# Fitting an antibody to the leucine face of a carrier protein

How does an antibody cover a greasy helix without mishandling the charges beside it? Leucines favor close, water-excluding packing, whereas a carboxylate that loses its water needs polar partners in return. That was the problem posed by our target, a carrier domain-containing protein from Bacteroidales. Every structure here was computed rather than measured, as was every verdict on whether a substitution strengthened, weakened or preserved binding.

Target sequence: MTDTEIFEGLKEVLAVMKPHLDTSKATLESSLVRDLGIDSLSMLLMSLALENKFNVTFDTSKAPFSTVGDVVSYIKEQQEQK

Starting antibody Fv: VH: EVQLQESGPSLVKPSQTLSLTCSVTGDERSLALWSWIRKFPGNKLEYMGYIISRGSTNYHPSLKSRISITRDTSKNQYYLQLNSVTTEDTATYYCASASLIVWGAGTTVTVSS VL: DIVLTQSPATLSVTPGDSVSLSCRASQSIDKFLHWYQQKSHESPRLLIKYATERLSGIPSRFSGSGSGTDFTLSINSVETEDFGMYFCQQSLDLPLTFGGGTKLEIK

The two are predicted to dock like this:
Amino acid sequence: MTDTEIFEGLKEVLAVMKPHLDTSKATLESSLVRDLGIDSLSMLLMSLALENKFNVTFDTSKAPFSTVGDVVSYIKEQQEQK
Amino acid sequence: EVQLQESGPSLVKPSQTLSLTCSVTGDERSLALWSWIRKFPGNKLEYMGYIISRGSTNYHPSLKSRISITRDTSKNQYYLQLNSVTTEDTATYYCASASLIVWGAGTTVTVSS
Amino acid sequence: DIVLTQSPATLSVTPGDSVSLSCRASQSIDKFLHWYQQKSHESPRLLIKYATERLSGIPSRFSGSGSGTDFTLSINSVETEDFGMYFCQQSLDLPLTFGGGTKLEIK
Repeated sequence: MTDTEIFEGLKEVLAVMKPHLDTSKATLESSLVRDLGIDSLSMLLMSLALENKFNVTFDTSKAPFSTVGDVVSYIKEQQEQK
Repeated sequence: EVQLQESGPSLVKPSQTLSLTCSVTGDERSLALWSWIRKFPGNKLEYMGYIISRGSTNYHPSLKSRISITRDTSKNQYYLQLNSVTTEDTATYYCASASLIVWGAGTTVTVSS
Repeated sequence: DIVLTQSPATLSVTPGDSVSLSCRASQSIDKFLHWYQQKSHESPRLLIKYATERLSGIPSRFSGSGSGTDFTLSINSVETEDFGMYFCQQSLDLPLTFGGGTKLEIK
């Protein structure tokens, strides 16, 4: 999948998790904590939803994600591994 | 709606293992994370840890050597095991959903000789 | 661990009074602060999430404010069913931590 396709899928997960969050201004540089309000529990829940959506495995303990771009890059790398 | 119910013994002797069960009903949406929390006499709440649906756990550092959280997804049940209990583990134990919105009714466990 | 300090420990009021309960964090937790009510013989009930967001079904007399380190739960015109314990809880860092609670009791 392209970065754009993964990013749109991430925004879909966020819309379900945080329906009051305006994702229209989100960019790959957006901070998960500061800009999107993703705290420790939300990060964990988001990672589980993304695993299901993209059929990948998340290990948030080894590469803590700070930006949207970090998550998109991680998903793309996981999809490219077979 | 999801409903949670704790069950287990109300009295445990010091040095024994406390074992509790959280039974979940009405879960048509797969909830991914389940937590255990306890409330001590004096109203202090302590988050003990969680288990996710894939089996991974995270524990409060002060409990890490004594605690085990496990699951049986076929029964929609989640388990707390706390080893080597002392009277200081006397508390009301709750299980709760991921975001701590839905809580069980709680079960009071007294640790006494 | 992030320490949450609630004050006062006990608040004695007459129904109809308006009150404010304080929660102070040992470090900035942005808006990742939640408020619970626990009445006698009941489990905790989430009232306010993310400092200001009232859950569906929670009466409008409950409101939350604050960010960073200082947070307030306000109850406008306390009703008899409001007496009980109130806890704040932070979700920024693991382990999740709770404040020591404020007991709201009838004067």

Residues are numbered sequentially along each chain, without an antibody numbering scheme.

The target presented Leu41, Leu44, Leu45 and Leu48 along a helix, with Asp39, Ser40 and Ser42 near its beginning and Glu51 toward its end. Initially, the heavy chain covered much of the leucine face and paired its Arg54 with target Glu51. The light chain held the region around target Asp39. Each design was built from, and compared with, the best one so far, which we call the reference.

## The polar ends of the helix

With light-chain S91D+L92S, the binder was predicted to bind far less avidly. Light-chain Ser91 had hydrogen-bonded to target Asp39, and the backbone at both substituted positions had bonded to target Ser40. The variant had no reliable pose. An aspartate facing another aspartate was a plausible cause, although the two substitutions were not separated.

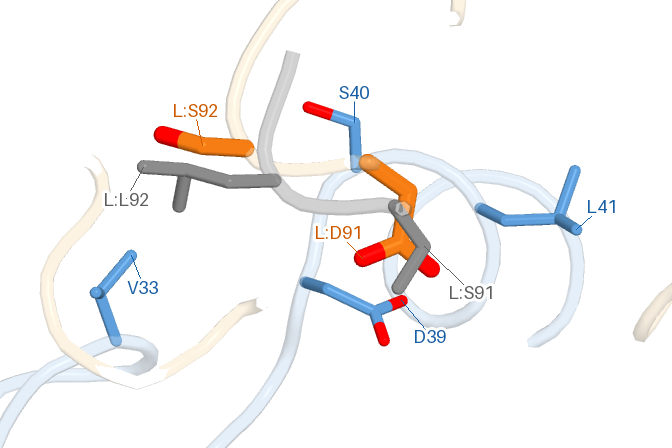
Light-chain S91D+L92S near target Val33, Asp39, Ser40 and Leu41, with old side chains gray, new ones orange and target residues blue. Dashes in these pictures mark polar contacts in a single prediction; the discussion ignores those that don't recur across predictions.

Heavy-chain Y50F with light-chain S91R also made the modelled binding much worse. No dependable structure emerged. Heavy-chain Tyr50, which had rested on target Leu44, lost only its hydroxyl. Arginine at light-chain 91 might seem a natural partner for target Asp39, but it may have been too long for a place occupied by serine.

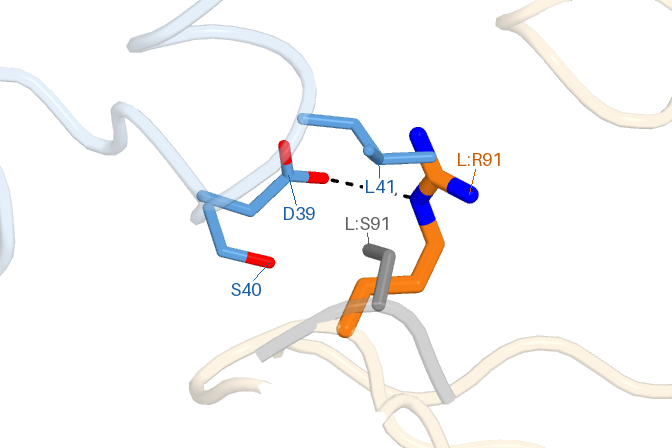
Light-chain S91R beside target Asp39, Ser40 and Leu41.

Predicted binding after heavy-chain R54Y and light-chain D93S was weaker. Heavy-chain Arg54 had formed a salt bridge with target Glu51, which neutral tyrosine cannot do, while light-chain Asp93 had only grazed target Ser40. The lost charge was the likelier explanation, though the new pose was too uncertain to inspect.

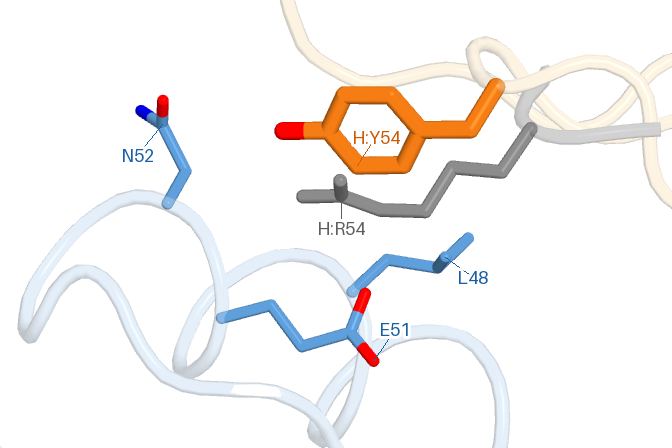
Heavy-chain R54Y beside target Leu48, Glu51 and Asn52.

Next came heavy-chain Y50G with light-chain Y50K+L96E, and computed binding was greatly diminished. The original residues had, respectively, packed against target Leu44, hydrogen-bonded to Ser42 and packed against Leu41. Removing a ring and putting a charge by a leucine could both have been costly. The model could not place this variant convincingly, and the starting antibody remained the reference.

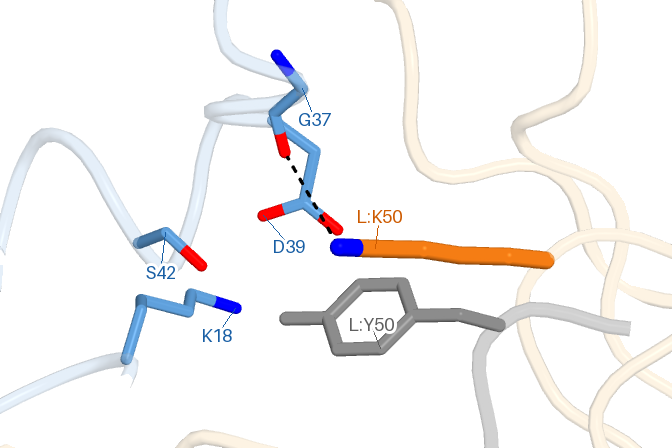
Light-chain Y50K among target Lys18, Gly37, Asp39 and Ser42.

## The light-chain loops and the rim near Glu51

With light-chain D30Y+S91T+L94F, the binder was expected to bind more avidly. Light-chain Asp30 had lacked a steady partner, but tyrosine there lay against target Val33 and Arg34. Light-chain Thr91 kept the hydrogen bonds to target Asp39 and Ser40 and, with its extra methyl group, added packing against Asp39 and Leu41. Light-chain Phe94 reached target Leu41 as well as Ser40, and light-chain Leu92 gained a backbone bond to Ser40. Together they seemed to add buried surface while preserving the polar network. This became the reference.

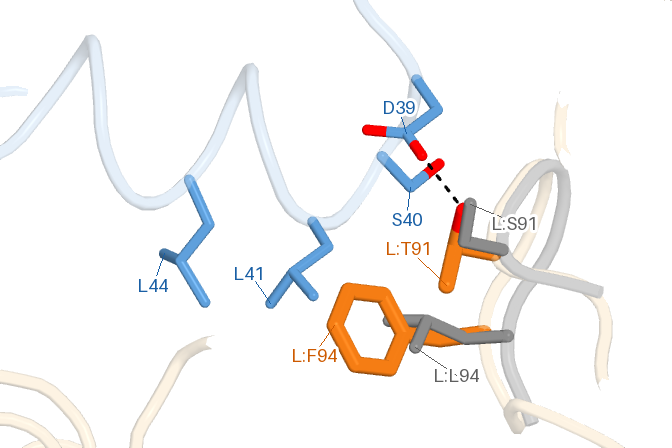
Light-chain S91T+L94F around target Asp39, Ser40, Leu41 and Leu44.

Heavy-chain S99Y with light-chain F32Y+Y50D+F94L made the predicted binding worse. Some contacts looked attractive: heavy-chain Tyr99 packed against target Leu41 and Leu45 and bonded to Ser42, while light-chain Tyr32 bonded to the backbone of target Val33 and Gly37. However, light-chain Asp50 traded hydrogen bonds with target Lys18 and Ser42 for a salt bridge to Lys18, uncomfortably close to Asp39. Light-chain Lys49 also approached target Lys18, and light-chain Leu94 fell short of target Leu41. Repulsion and lost packing may have outweighed the gains.

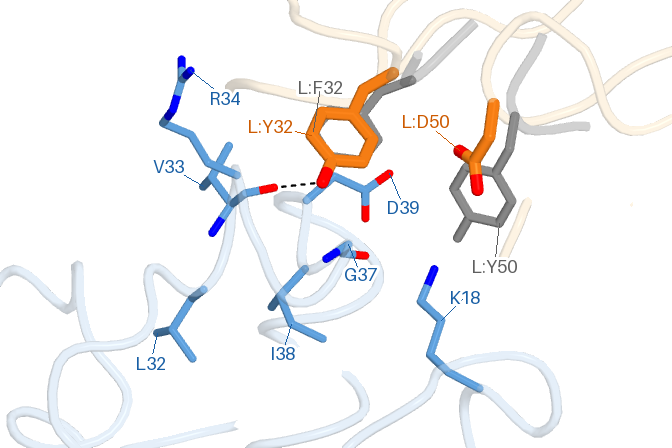
Light-chain F32Y+Y50D near target Lys18, Val33, Gly37 and Asp39.

Binding after heavy-chain Y50W+R54L and light-chain D93N was computed to be weaker. Heavy-chain Trp50 still met target Leu44, and light-chain 93 still only brushed target Ser40. The clear difference was heavy-chain Leu54, which gave up arginine's salt bridge to target Glu51 and its bond to the Phe58 backbone. Again, this rim appeared to favor a positive hydrogen-bond donor.

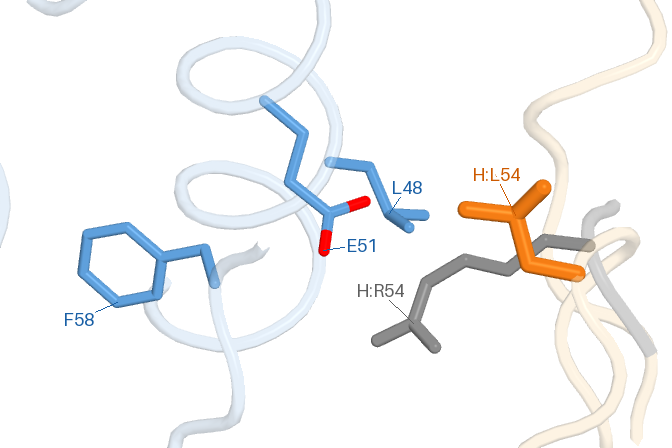
Heavy-chain R54L near target Leu48, Glu51 and Phe58.

In the heavy-chain A32G+S56R design, predicted binding was enhanced. Neither original residue had held a steady contact in the reference, and heavy-chain Gly32 merely skimmed target Leu48. Heavy-chain Arg56, however, formed a salt bridge with target Glu51, bonded to the Phe58 backbone and lay against Asp59. Heavy-chain Arg54 switched its backbone partner from target Phe58 to Val56, and heavy-chain Leu31 took over from Ala98 against target Leu45. The added arginine probably suited this acidic edge, though it was not tested alone. Both substitutions were carried into the new reference.

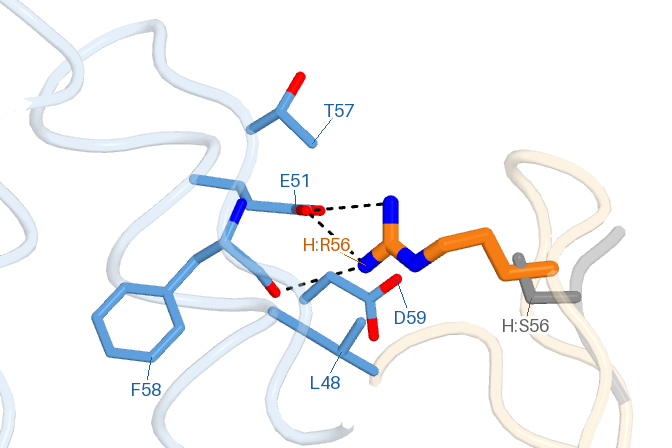
Heavy-chain S56R beside target Glu51, Thr57, Phe58 and Asp59.

## The leucine face and its borders

With heavy-chain I52N and light-chain L92K, the binder was modelled as binding far less avidly. Heavy-chain Ile52 had covered target Leu48, while light-chain Leu92 had touched target Val33 and bonded to Ser40 through its backbone. No trustworthy pose was found, but polar side chains would be expected to suit those hydrophobic partners poorly.

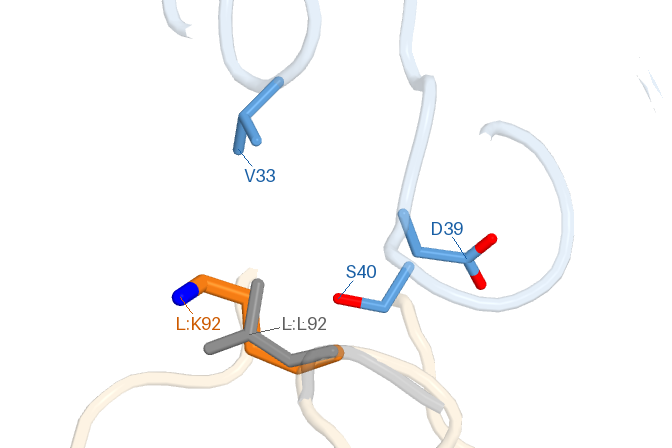
Light-chain L92K near target Val33, Asp39 and Ser40, with the variant laid onto the reference pose.

Heavy-chain L31A+A98P left the predicted binding about the same. Alanine at heavy-chain 31 gave up the contact with target Leu45, and proline at heavy-chain 98 stayed as marginal to target Leu41 and Leu45 as its predecessor. Evidently a visible contact could be dispensable. The reference was kept.

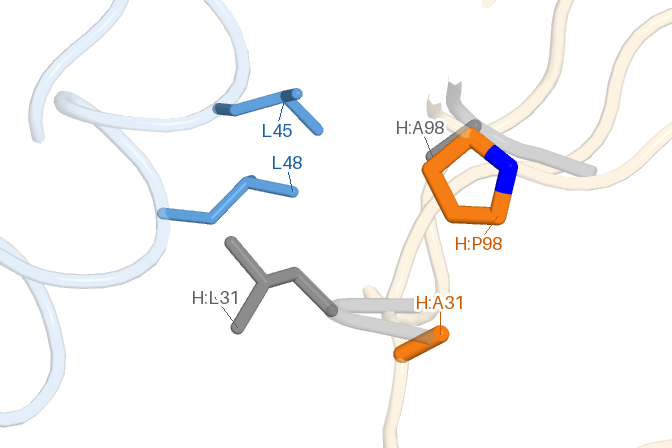
Heavy-chain L31A+A98P near target Leu45 and Leu48.

Predicted binding after heavy-chain L31W+S99P and light-chain D93Y was much weaker. Heavy-chain Trp31 left target Leu45 for Val16, Ala49 and Asn52, heavy-chain Pro99 picked up Leu45, and light-chain Tyr93 remained peripheral. Packing increased elsewhere too, but heavy-chain Arg54 lost its bond to the target Val56 backbone, heavy-chain Arg56 left target Asp59, and light-chain Tyr50 lost target Ser42. The extra packing may have come at the expense of the polar anchors.

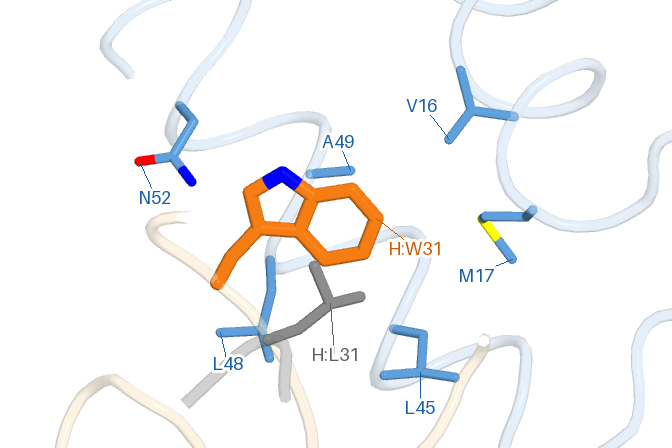
Heavy-chain L31W among target Val16, Leu45, Leu48, Ala49 and Asn52.

For heavy-chain G32S+I52P with light-chain F32V, computed binding was sharply diminished. Heavy-chain Gly32 and Ile52 had faced target Leu48, and light-chain Phe32 had spread across target Val33, Gly37 and Asp39. Valine could hardly cover that area, and proline might have distorted the heavy-chain loop. Without a credible pose, these remained conjectures.

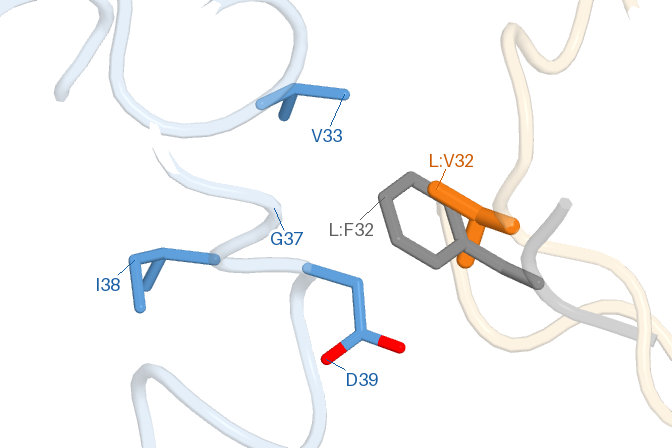
Light-chain F32V beside target Val33, Gly37, Ile38 and Asp39.

With heavy-chain I52N and light-chain Y30I+Y50D+F94Q, the binder was expected to bind far less avidly. The pose shifted. Heavy-chain Asn52 and light-chain Ile30 held no steady contacts, light-chain Gln94 scarcely reached target Leu44, and light-chain Asp50 abandoned target Ser42 to sit against the like-charged Asp39. Both heavy-chain arginines also lost their bonds to the target backbone. So much changed that no single substitution could be blamed.

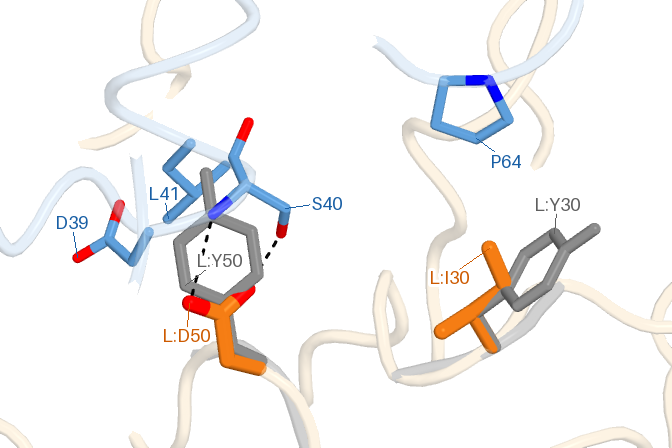
Light-chain Y30I+Y50D with target Asp39, Ser40, Leu41 and Pro64, the reference binder laid onto the variant's pose.

## The surface around Leu41 and Leu44

Light-chain D93E+F94L made the modelled binding much worse. In the reference, light-chain Phe94 spanned target Ser40, Leu41 and Leu44, whereas leucine only just reached Ser40. Light-chain Thr91 also slipped from target Leu41 toward Asp39, and heavy-chain Ala98 regained target Leu45. Light-chain Glu93 was as peripheral as the aspartate, so suspicion fell on the missing ring.

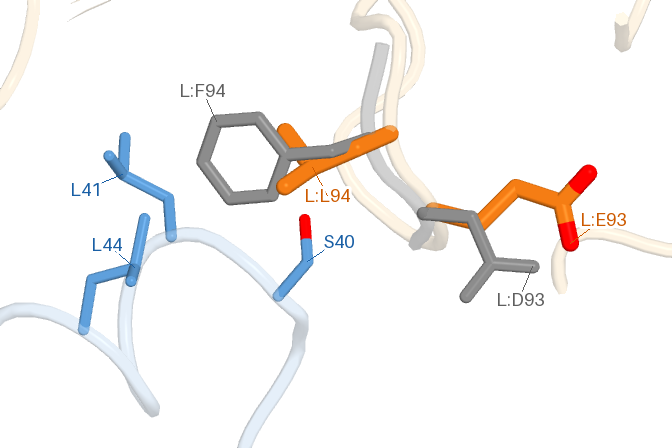
Light-chain D93E+F94L beside target Ser40, Leu41 and Leu44.

Binding after light-chain T52S+F94L was predicted to be weaker. Light-chain 52 had no steady contact before or after, making this a cleaner look at position 94. Leucine there kept target Ser40 but lost Leu41 and Leu44, suggesting that this spot needed the reach of a broad ring. The contacts did not clearly explain why this decline was smaller than the previous one.

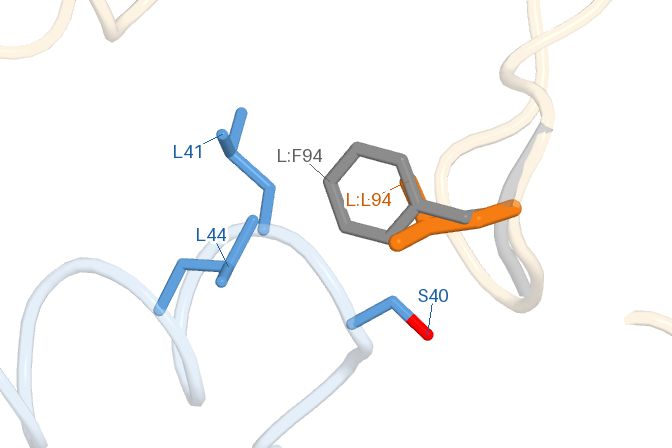
Light-chain F94L beside target Ser40, Leu41 and Leu44.

## Side-chain shape along the helix

With heavy-chain L31S+L33I+I52V and light-chain D93E, predicted binding was enhanced. Heavy-chain Ile33 retained target Leu44 and Leu45 and added Leu48, which the smaller heavy-chain Val52 still covered. Heavy-chain Ser31 let go of target Leu45, and light-chain Glu93 stayed at the margin. Perhaps the two beta-branched side chains fitted better around target Leu48, although neither was isolated. All four substitutions entered the reference.

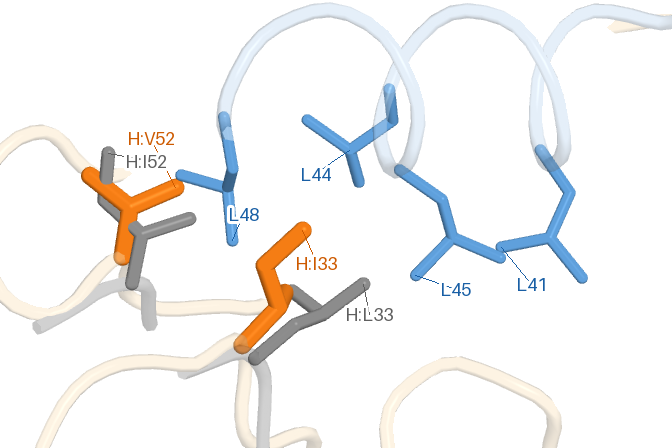
Heavy-chain L33I+I52V against target Leu41, Leu44, Leu45 and Leu48.

With heavy-chain Y50I and light-chain Y30K, the binder was computed to bind far less avidly. Heavy-chain Ile50 still touched target Leu44. Light-chain Lys30 kept target Val33 but lost Arg34, an unwelcoming neighbor for another positive charge, and light-chain Phe94 lost target Leu41. The tyrosine rings may have both covered the target and supported nearby side chains.

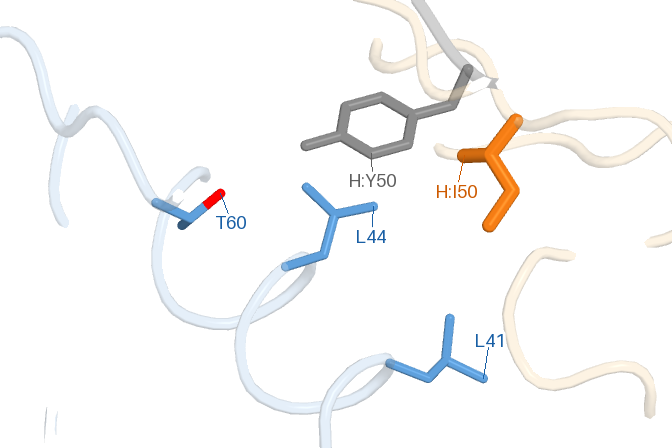
Heavy-chain Y50I near target Leu41, Leu44 and Thr60.

Heavy-chain V52L with light-chain F32K+Y50F made the predicted binding much worse. The model settled on no reliable arrangement. Leucine changed the branching next to target Leu48, lysine replaced the ring over target Val33, Gly37 and Asp39, and phenylalanine lacked the hydroxyl that had bonded to target Ser42. Any of these could have contributed.

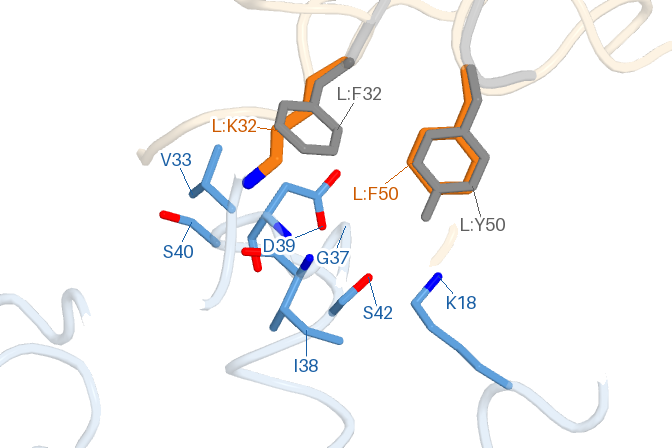
Light-chain F32K+Y50F near target Lys18, Val33, Gly37, Asp39 and Ser42, with the variant laid onto the reference pose.

## What the target favored

The best design overall carried heavy-chain L31S+A32G+L33I+I52V+S56R and light-chain D30Y+S91T+D93E+L94F. It was predicted to bind far better than the starting antibody, with a confidently modelled interface.

Final antibody Fv: VH: EVQLQESGPSLVKPSQTLSLTCSVTGDERSSGIWSWIRKFPGNKLEYMGYIVSRGRTNYHPSLKSRISITRDTSKNQYYLQLNSVTTEDTATYYCASASLIVWGAGTTVTVSS VL: DIVLTQSPATLSVTPGDSVSLSCRASQSIYKFLHWYQQKSHESPRLLIKYATERLSGIPSRFSGSGSGTDFTLSINSVETEDFGMYFCQQTLEFPLTFGGGTKLEIK

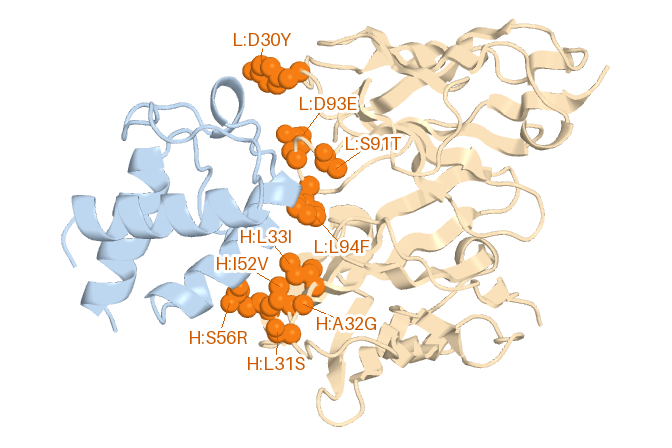
The whole final complex, with the target pale blue, the binder pale orange and side chains that differ from the start as orange spheres.

On the leucine face, the predictions favored compact, beta-branched hydrophobes at heavy-chain 33 and 52, with heavy-chain Tyr50 against target Leu44 and light-chain Phe94 spanning target Ser40, Leu41 and Leu44. At one end, they favored heavy-chain Arg54 and Arg56, engaging target Glu51 and the neighboring backbone.

At the other end, they favored a small hydroxyl-bearing residue, preferably threonine, at light-chain 91 for target Asp39, with the backbone of light-chain 91 and 92 bonded to target Ser40. Rings at light-chain 30 and 32 covered the patch around target Val33, and light-chain Tyr50 supplied a hydroxyl to target Ser42. Heavy-chain 31 tolerated small residues, and light-chain 93 contributed little direct contact.

Since substitutions always came in groups, these preferences remained inferences. The predictions argued against placing carboxylates near target Asp39, putting a charge at light-chain 91, setting polar side chains against the leucines, shrinking the interface rings, or adding bulk that disturbed the hydrogen bonds at either end of the helix.